Scientist: The target is the ribosomal protein S18 acetylase RimI from Geodermatophilaceae, with this sequence: MREESEEPDLRWRTADAADLPFIQVAELDYIRAHEPDQEAAWLAVVDRNRQLWAENLERTTVAEVGGTPVGYGMWAVLEGVATVVTLHVAPAHRRSGLGRRLLDTVGDDARRSGHDVLALGVHRENPARHLYESAGFTLTGEDGDYLLFRRDLDG

The starting minibinder is: MKSFKEILFEFVEKKGILEAKNPEEQFDKLAELVKNPKFKEALKKNGLEPSFFQAIRVFFGSIEVIQ

Predicted complex (target, then binder):
Amino acid sequence: MREESEEPDLRWRTADAADLPFIQVAELDYIRAHEPDQEAAWLAVVDRNRQLWAENLERTTVAEVGGTPVGYGMWAVLEGVATVVTLHVAPAHRRSGLGRRLLDTVGDDARRSGHDVLALGVHRENPARHLYESAGFTLTGEDGDYLLFRRDLDG
Amino acid sequence: MKSFKEILFEFVEKKGILEAKNPEEQFDKLAELVKNPKFKEALKKNGLEPSFFQAIRVFFGSIEVIQ
């Protein structure tokens, strides 16, 4: 099931239940690093979040380097539109093009599932917006402090 | 004073969103929740603004690529 990458060691696969600990650690590490005041609230609902991740594993792509998970991207249908709901790259692999590759792989999965558009929201202060713009996403609106982007998948 | 996450999950539980049978139903209910006047008022009382993508981020524990 793995797709060979042009870059050595990089492989893609659909997530399964064995990936839930990796996802949970990555999500907790993010909270601790960037939103430490939210840790207690996050822990209070973590069992519910884990169940939600479990229900979306079939729409989750895991990136592996040398057999080790180093990132994931998850999409879901929100009001009829395929939408990226989480995207993670392990710190050691950032600035290596992996985020772009994850977006492309998530888009390919959504396209194979019958979708012609991929959407996402990003906080207006998050520099990741530049990644999305370079990946062919265009700004379509705003939602509070979030910028809304979409990309056509027919290309 | 309550956080966005605390308020969100109080309403998520009240609306039965976690008992939905599939992710699409969960997201439809979440989108409807963000538009709910009582939810908006609870956020306002705590100095917070409604946002669907913030709700998605909080509901999923969403991580955006930092770089």

Every structure and outcome here is a computed prediction, and nothing has been measured.

What does I63->W do? The binder's loop residue I63 only grazes target T86 and L87.

Colleague: The modelled interface improves, and this becomes the parent sequence. W63 just brushes target V85 and T86, but the binder shifts, bringing its F59 against target R48. The gain may come from that repositioning.

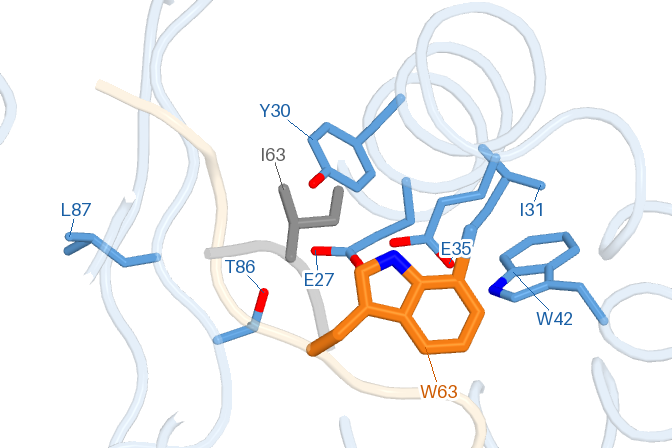
I63->W near target Y30, T86 and L87, with old side chains gray, new ones orange and target residues blue. Throughout, dashed lines are the polar contacts of just the one model drawn; the discussion ignores those that don't recur across predictions.

Scientist: And E24->F/F27->V/F60->W? In the binder, E24 skims target V77, F27 rests on L52 and L78, and F60 lies against R48 and L52, its backbone hydrogen-bonding to N49.

Colleague: That variant is inferior by the score. W60 keeps those partners, but F24 has no stable contact and V27 hardly reaches target L78. Lost hydrophobic packing at 27 could be responsible, though the replacements can't be separated.

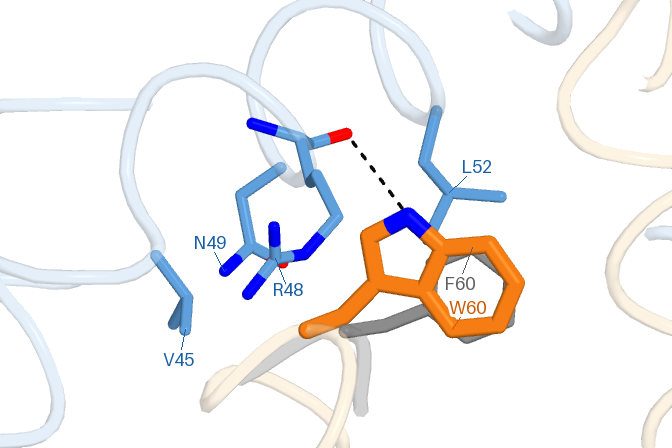
F60->W beside target R48, N49 and L52.

Scientist: What about I56->F? This isoleucine in the binder's fourth helix lightly touches target L78.

Colleague: The modelled interface deteriorates. F56 packs against target V85, but the binder moves, and its F59 and F60 lose their backbone hydrogen bonds to target R48 and N49. The ring probably needs more room than this pose offers.

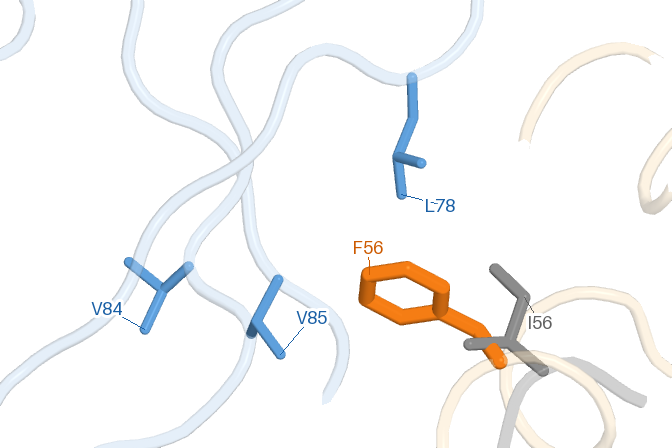
I56->F near target L78, V84 and V85.

Scientist: How does F60->I fare, replacing the binder's ring against target R48 and L52?

Colleague: It is inferior by the score, and no reliable binding arrangement emerges. A shorter, branched side chain may be a poor substitute for a flat ring there.

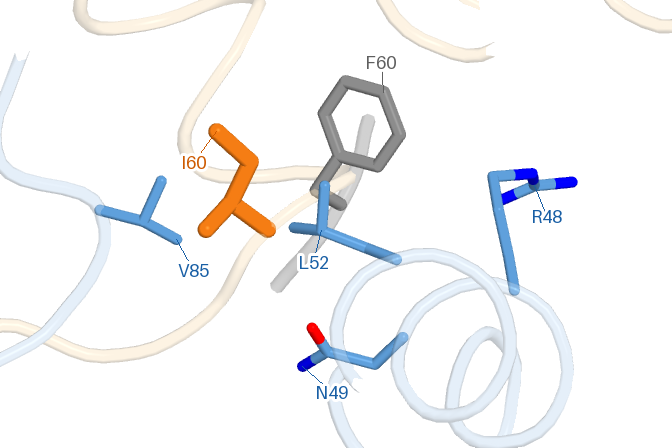
F60->I overlaid on the parent's pose, near target R48, N49 and L52.

Scientist: Next is F9->G/P23->A/Q67->H. Binder F9 leans on target R48, P23 on L52 and E55, and the terminal Q67 grazes V89, G99 and L131.

Colleague: This variant is superior by the score, so all three enter the parent sequence. G9 makes no lasting contact, and H67 brushes target L87, V89 and R94. A23 stays on L52 and forms a backbone hydrogen bond to E55, plausibly using the amide hydrogen that proline lacks. No single replacement can take the credit.

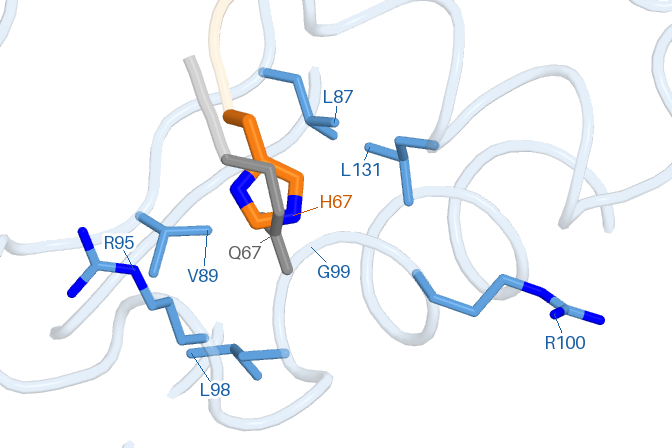
Q67->H near target L87, V89 and L131.

Scientist: What happens with K5->Q, in the binder's first helix? The lysine scarcely meets target A41.

Colleague: The score is essentially unchanged, and the parent sequence stays. Q5 grazes A41 too, and although some contacts elsewhere drop away, the positive charge seems dispensable.

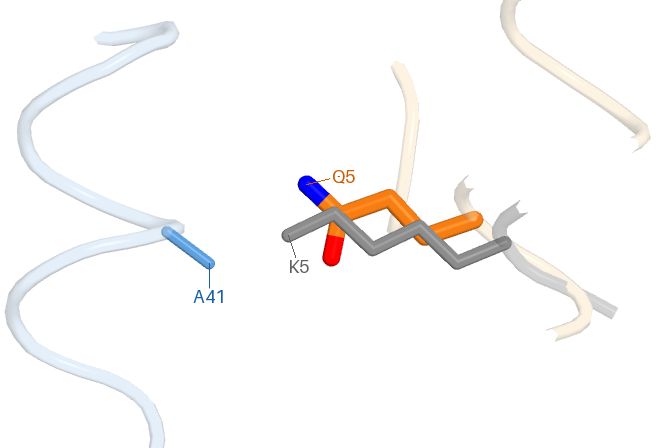
K5->Q beside target A41.

Scientist: Then F53->D/Q54->L/S62->L? Binder F53 sits against target T83, G121, Y146 and L148, with a backbone hydrogen bond to D143. Q54 skims Y146, and S62 skims I31 and W42.

Colleague: The modelled interface deteriorates sharply. The new leucines reach target Y146 and L52, but D53 retains only Y146 and the backbone bond, and binder R57 loses its salt bridge to target E35. Swapping a ring for a negative charge near D143 is a plausible cause, though it isn't isolated.

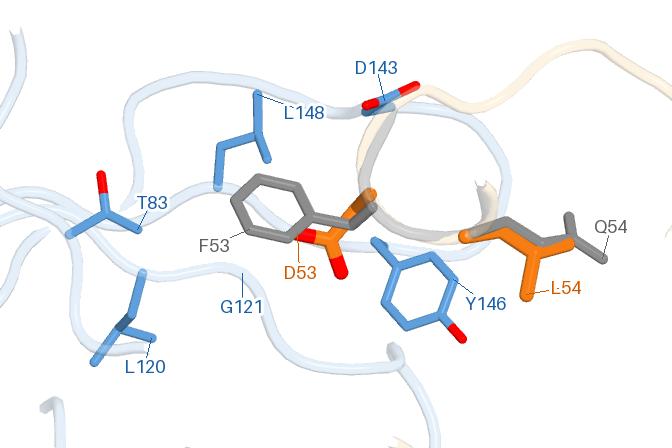
F53->D/Q54->L near target G121, D143, Y146 and L148.

Scientist: What of K21->R/A31->Q/G61->D? Binder K21 has slight contact with target Q51, A31 rests on E79, and G61 grazes W42 and V45.

Colleague: It is far inferior by the score, with no dependable placement of the binder. Enlarging the small residues at 31 and 61 might crowd the interface, but the cause is unresolved.

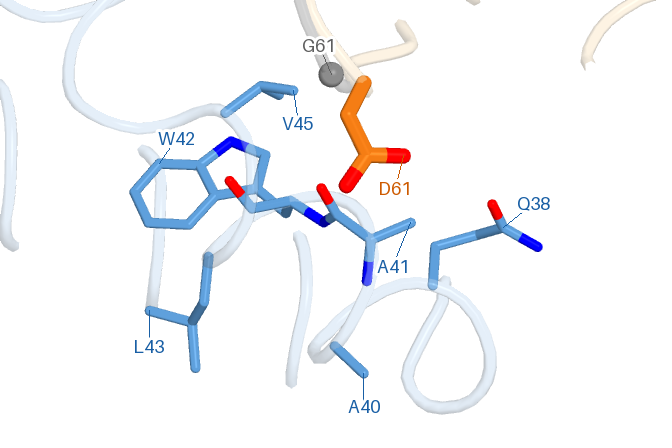
G61->D superimposed on the parent's pose, near target Q38, W42 and V45.

Scientist: And F53->H alone, at the binder position touching target T83, G121, Y146 and L148?

Colleague: The modelled interface holds about level, so the parent sequence keeps phenylalanine. H53 still meets G121 and Y146, keeps the backbone bond to D143 and adds a side-chain hydrogen bond to it. That polar contact may offset the reduced packing.

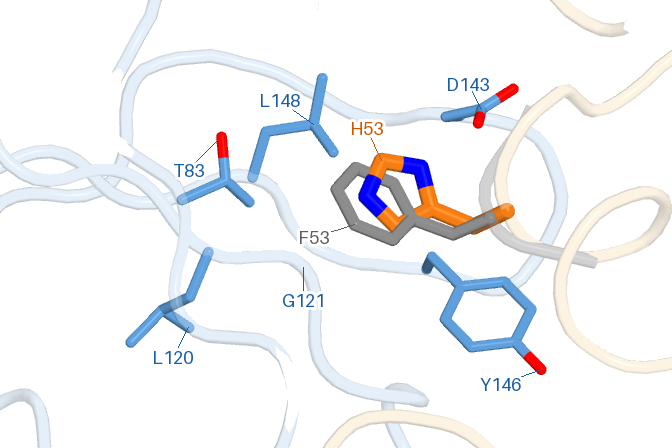
F53->H beside target G121, D143 and Y146.

Scientist: How about K5->V, where the binder's lysine brushes target A41?

Colleague: By the score it is much inferior. V5 packs against target Q38 in a shifted pose, and binder A23 and F27 leave target L52. Since glutamine is tolerated, lost charge is an unlikely explanation; valine's branching may suit the helix poorly.

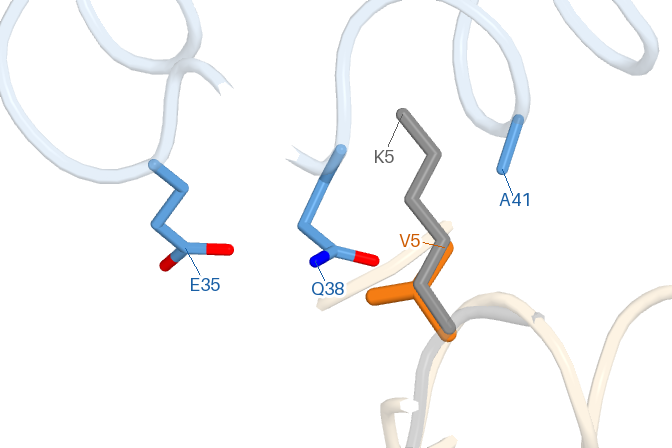
K5->V near target E35, Q38 and A41, with the old binder overlaid on the new pose.

Scientist: What does F60->L give? The binder's phenylalanine contacts target R48, N49 and L52.

Colleague: A large deterioration of the modelled interface. The binder shifts, and L60 lies against target L52 and V85, without R48 or the bond to N49. Together with isoleucine, this suggests that hydrophobicity alone is insufficient at 60.

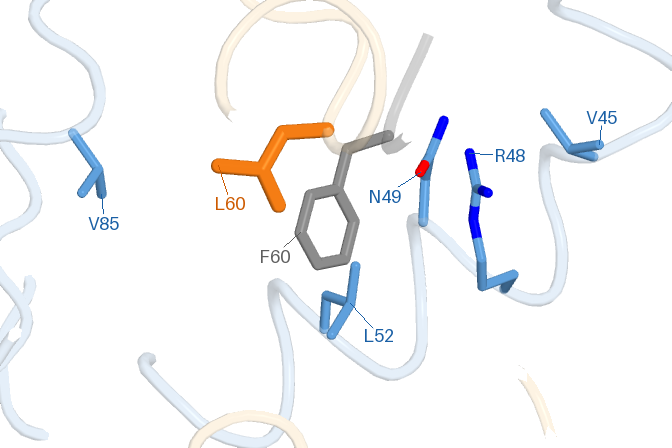
F60->L among target R48, N49, L52 and V85.

Scientist: And F52->Y? Binder F52 rests on target L78, its backbone hydrogen-bonded to D143.

Colleague: That is far inferior by the score. Y52 keeps both contacts, yet the pose changes, separating binder F27 from target L52 and binder F59 from target R48. The added hydroxyl may be hard to accommodate, though the local contacts don't show why.

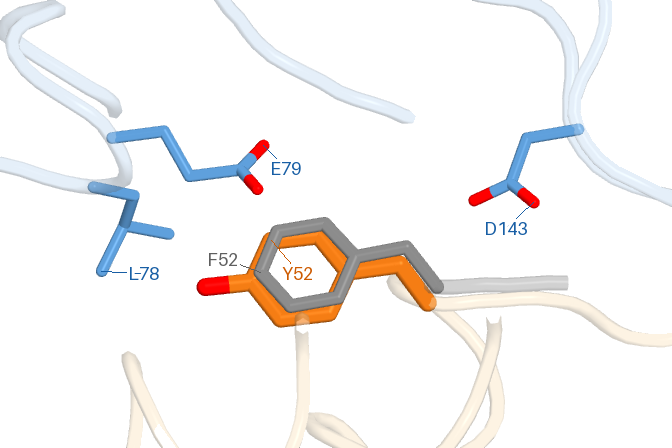
F52->Y near target L78, E79 and D143.

Scientist: What about F60->Y? That binder ring packs against target R48 and L52, with the backbone bonded to N49.

Colleague: The modelled interface improves, and Y60 joins the parent sequence. It preserves those contacts and also packs against N49. Tyrosine probably suits this partly polar patch by keeping the flat ring and adding a polar tip, although no new hydrogen bond appears.

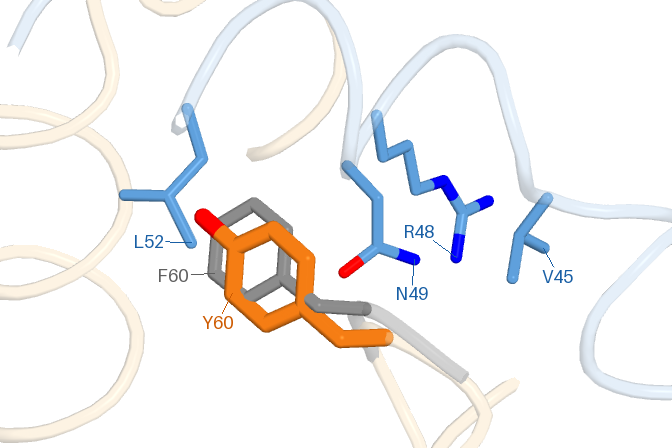
F60->Y beside target R48, N49 and L52.

Scientist: How does F52->L compare, at the binder position meeting target L78 and D143?

Colleague: It comes out inferior by the score. The leucine holds both contacts, while binder W63 loses its packing against target L52. With tyrosine also disfavored, phenylalanine's particular shape may matter, but the contacts give no clear explanation.

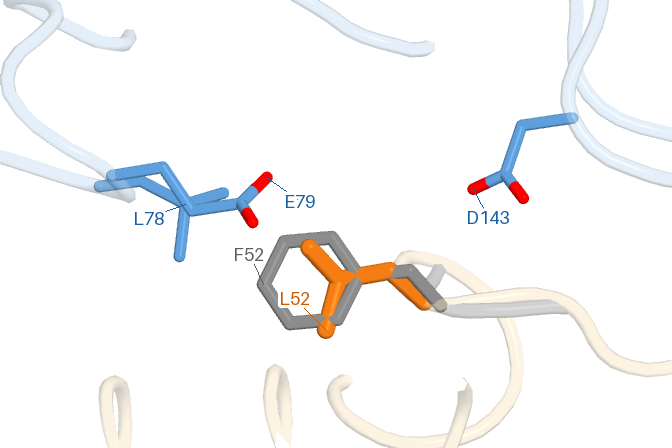
F52->L near target L78, E79 and D143.

Scientist: Next, Q26->K, in the binder's second helix. The glutamine only skims target Q51.

Colleague: The modelled interface deteriorates markedly. K26 gains a salt bridge to target E55 and packs against L52, but the binder shifts and its Y60 loses packing against target R48 and N49. The new charge pair seems to come at the expense of more useful contacts.

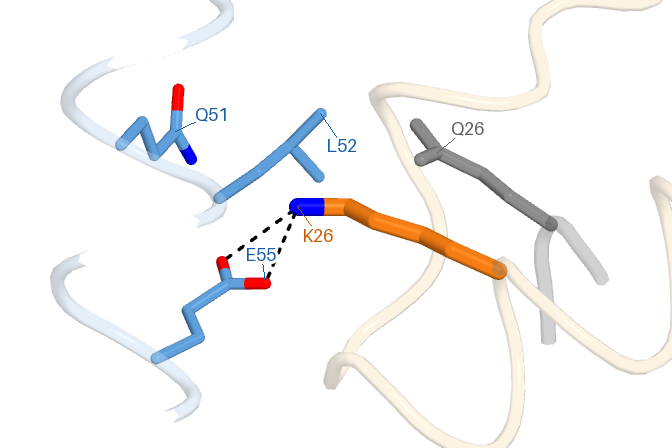
Q26->K beside target Q51, L52 and E55.

Scientist: And V58->D? Binder V58 has no persistent contact with the target.

Colleague: The score stays about the same, and the parent sequence is retained. D58 makes no stable target contact either, which probably explains the tolerance.

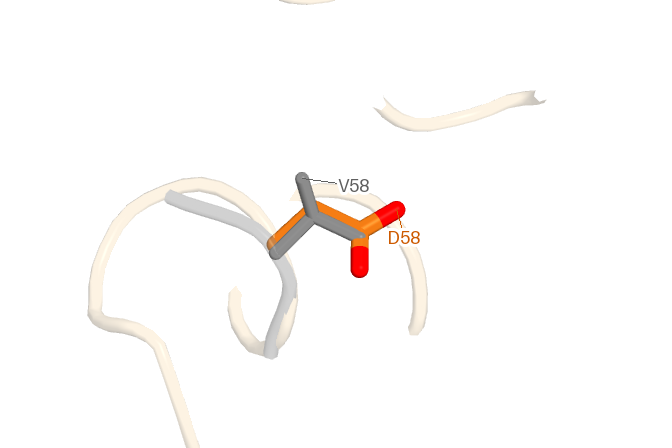
V58->D, with no target residue close enough to draw.

Scientist: What follows from N22->S/Y60->F/E64->A? Binder N22 grazes target Q51 and E55, and Y60 lies on R48, N49 and L52. E64 packs against Y30 and hydrogen-bonds to N126, close to the like-charged E35.

Colleague: The variant is inferior by the score. S22 grazes the same residues, and F60 loses packing against target N49. A64 keeps Y30 and gains a backbone bond to T86, but loses N126. Reverting the tyrosine probably contributes, given the earlier single replacement, though the others may too.

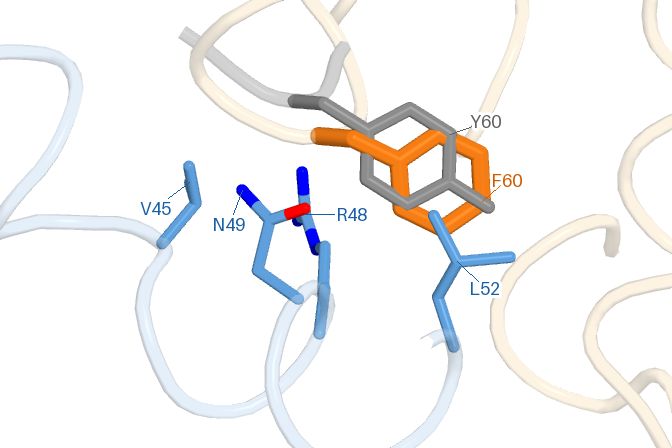
Y60->F beside target R48, N49 and L52.

Scientist: And E64->N, replacing the binder's glutamate beside target Y30, E35 and N126?

Colleague: The modelled interface is comparable, so the parent sequence keeps E64. N64 removes the like-charge pairing and hydrogen-bonds to all three, while binder W63 slips off target L52. Those effects may cancel.

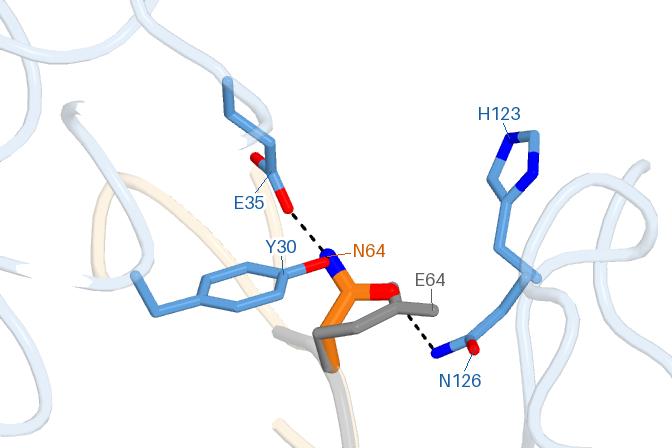
E64->N among target Y30, E35 and N126.

Scientist: What does W63->E do? In the current parent sequence, the tryptophan packs against target L52 and V85.

Colleague: It makes the variant far inferior by the score. The binder moves, E63 ends up against target Y146, and binder A23, F27 and A31 lose their packing against target L52 and E79. A charged side chain is probably ill suited to the hydrophobic surface that tryptophan covers.

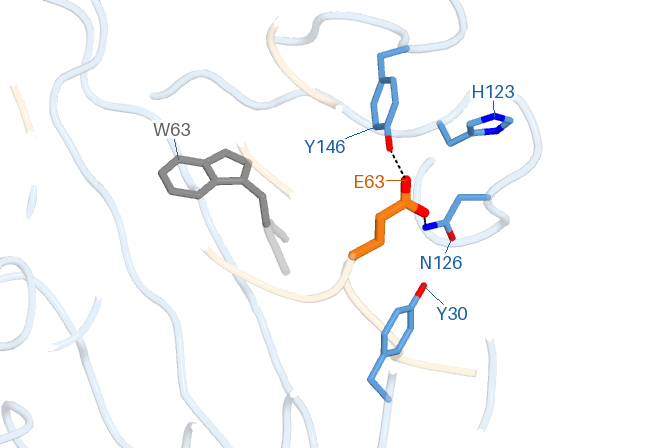
W63->E near target Y30, N126 and Y146, with the old binder overlaid on the new pose.

Scientist: Which design is best overall?

Colleague: The one carrying F9->G/P23->A/F60->Y/I63->W/Q67->H. It is far superior to the start by the score, and its interface is confidently predicted. Its sequence is: MKSFKEILGEFVEKKGILEAKNAEEQFDKLAELVKNPKFKEALKKNGLEPSFFQAIRVFYGSWEVIH

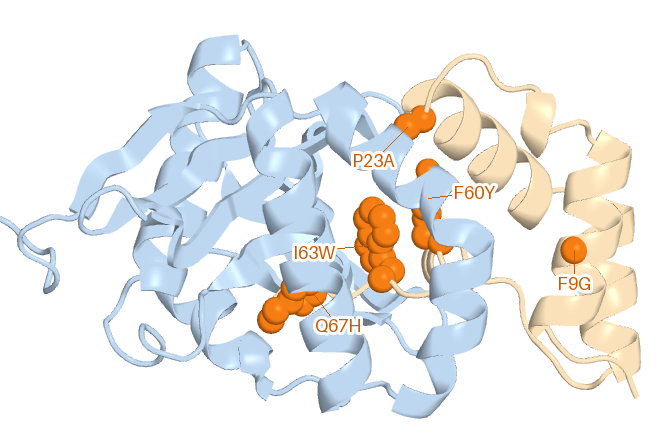
The final complex, with the target pale blue, the binder pale orange and side chains differing from the start as orange spheres.

Scientist: So what does this target want from a binder?

Colleague: The predictions favor aromatic side chains over the target's hydrophobic L52, L78 and V85. Binder position 60 does best with tyrosine, spanning target R48, N49 and L52, and position 63 with tryptophan. Phenylalanine is preferred at 52, while F27 bridges target L52 and L78, though it is never replaced alone. Position 53 accepts phenylalanine or histidine against target G121 and Y146.

Polar contacts surround that packing in the model. Binder residues 51 to 53 hydrogen-bond to target D143, and R57 pairs with E35. In the binder's tail, V65 and H67 form backbone hydrogen bonds with target L87, I66 packs against L131 and Y132, and H67 now also bonds to E27 and T86. There is room for glutamine at binder position 5, aspartate at 58 or asparagine at 64.

The predictions disfavor leucine or isoleucine at 60, glutamate at 63, tyrosine or leucine at 52, phenylalanine at 56, valine at 5 and lysine at 26. Most of these disturb the pose, so a new local contact is worth little if it pulls the binder's aromatic residues off target R48 and L52.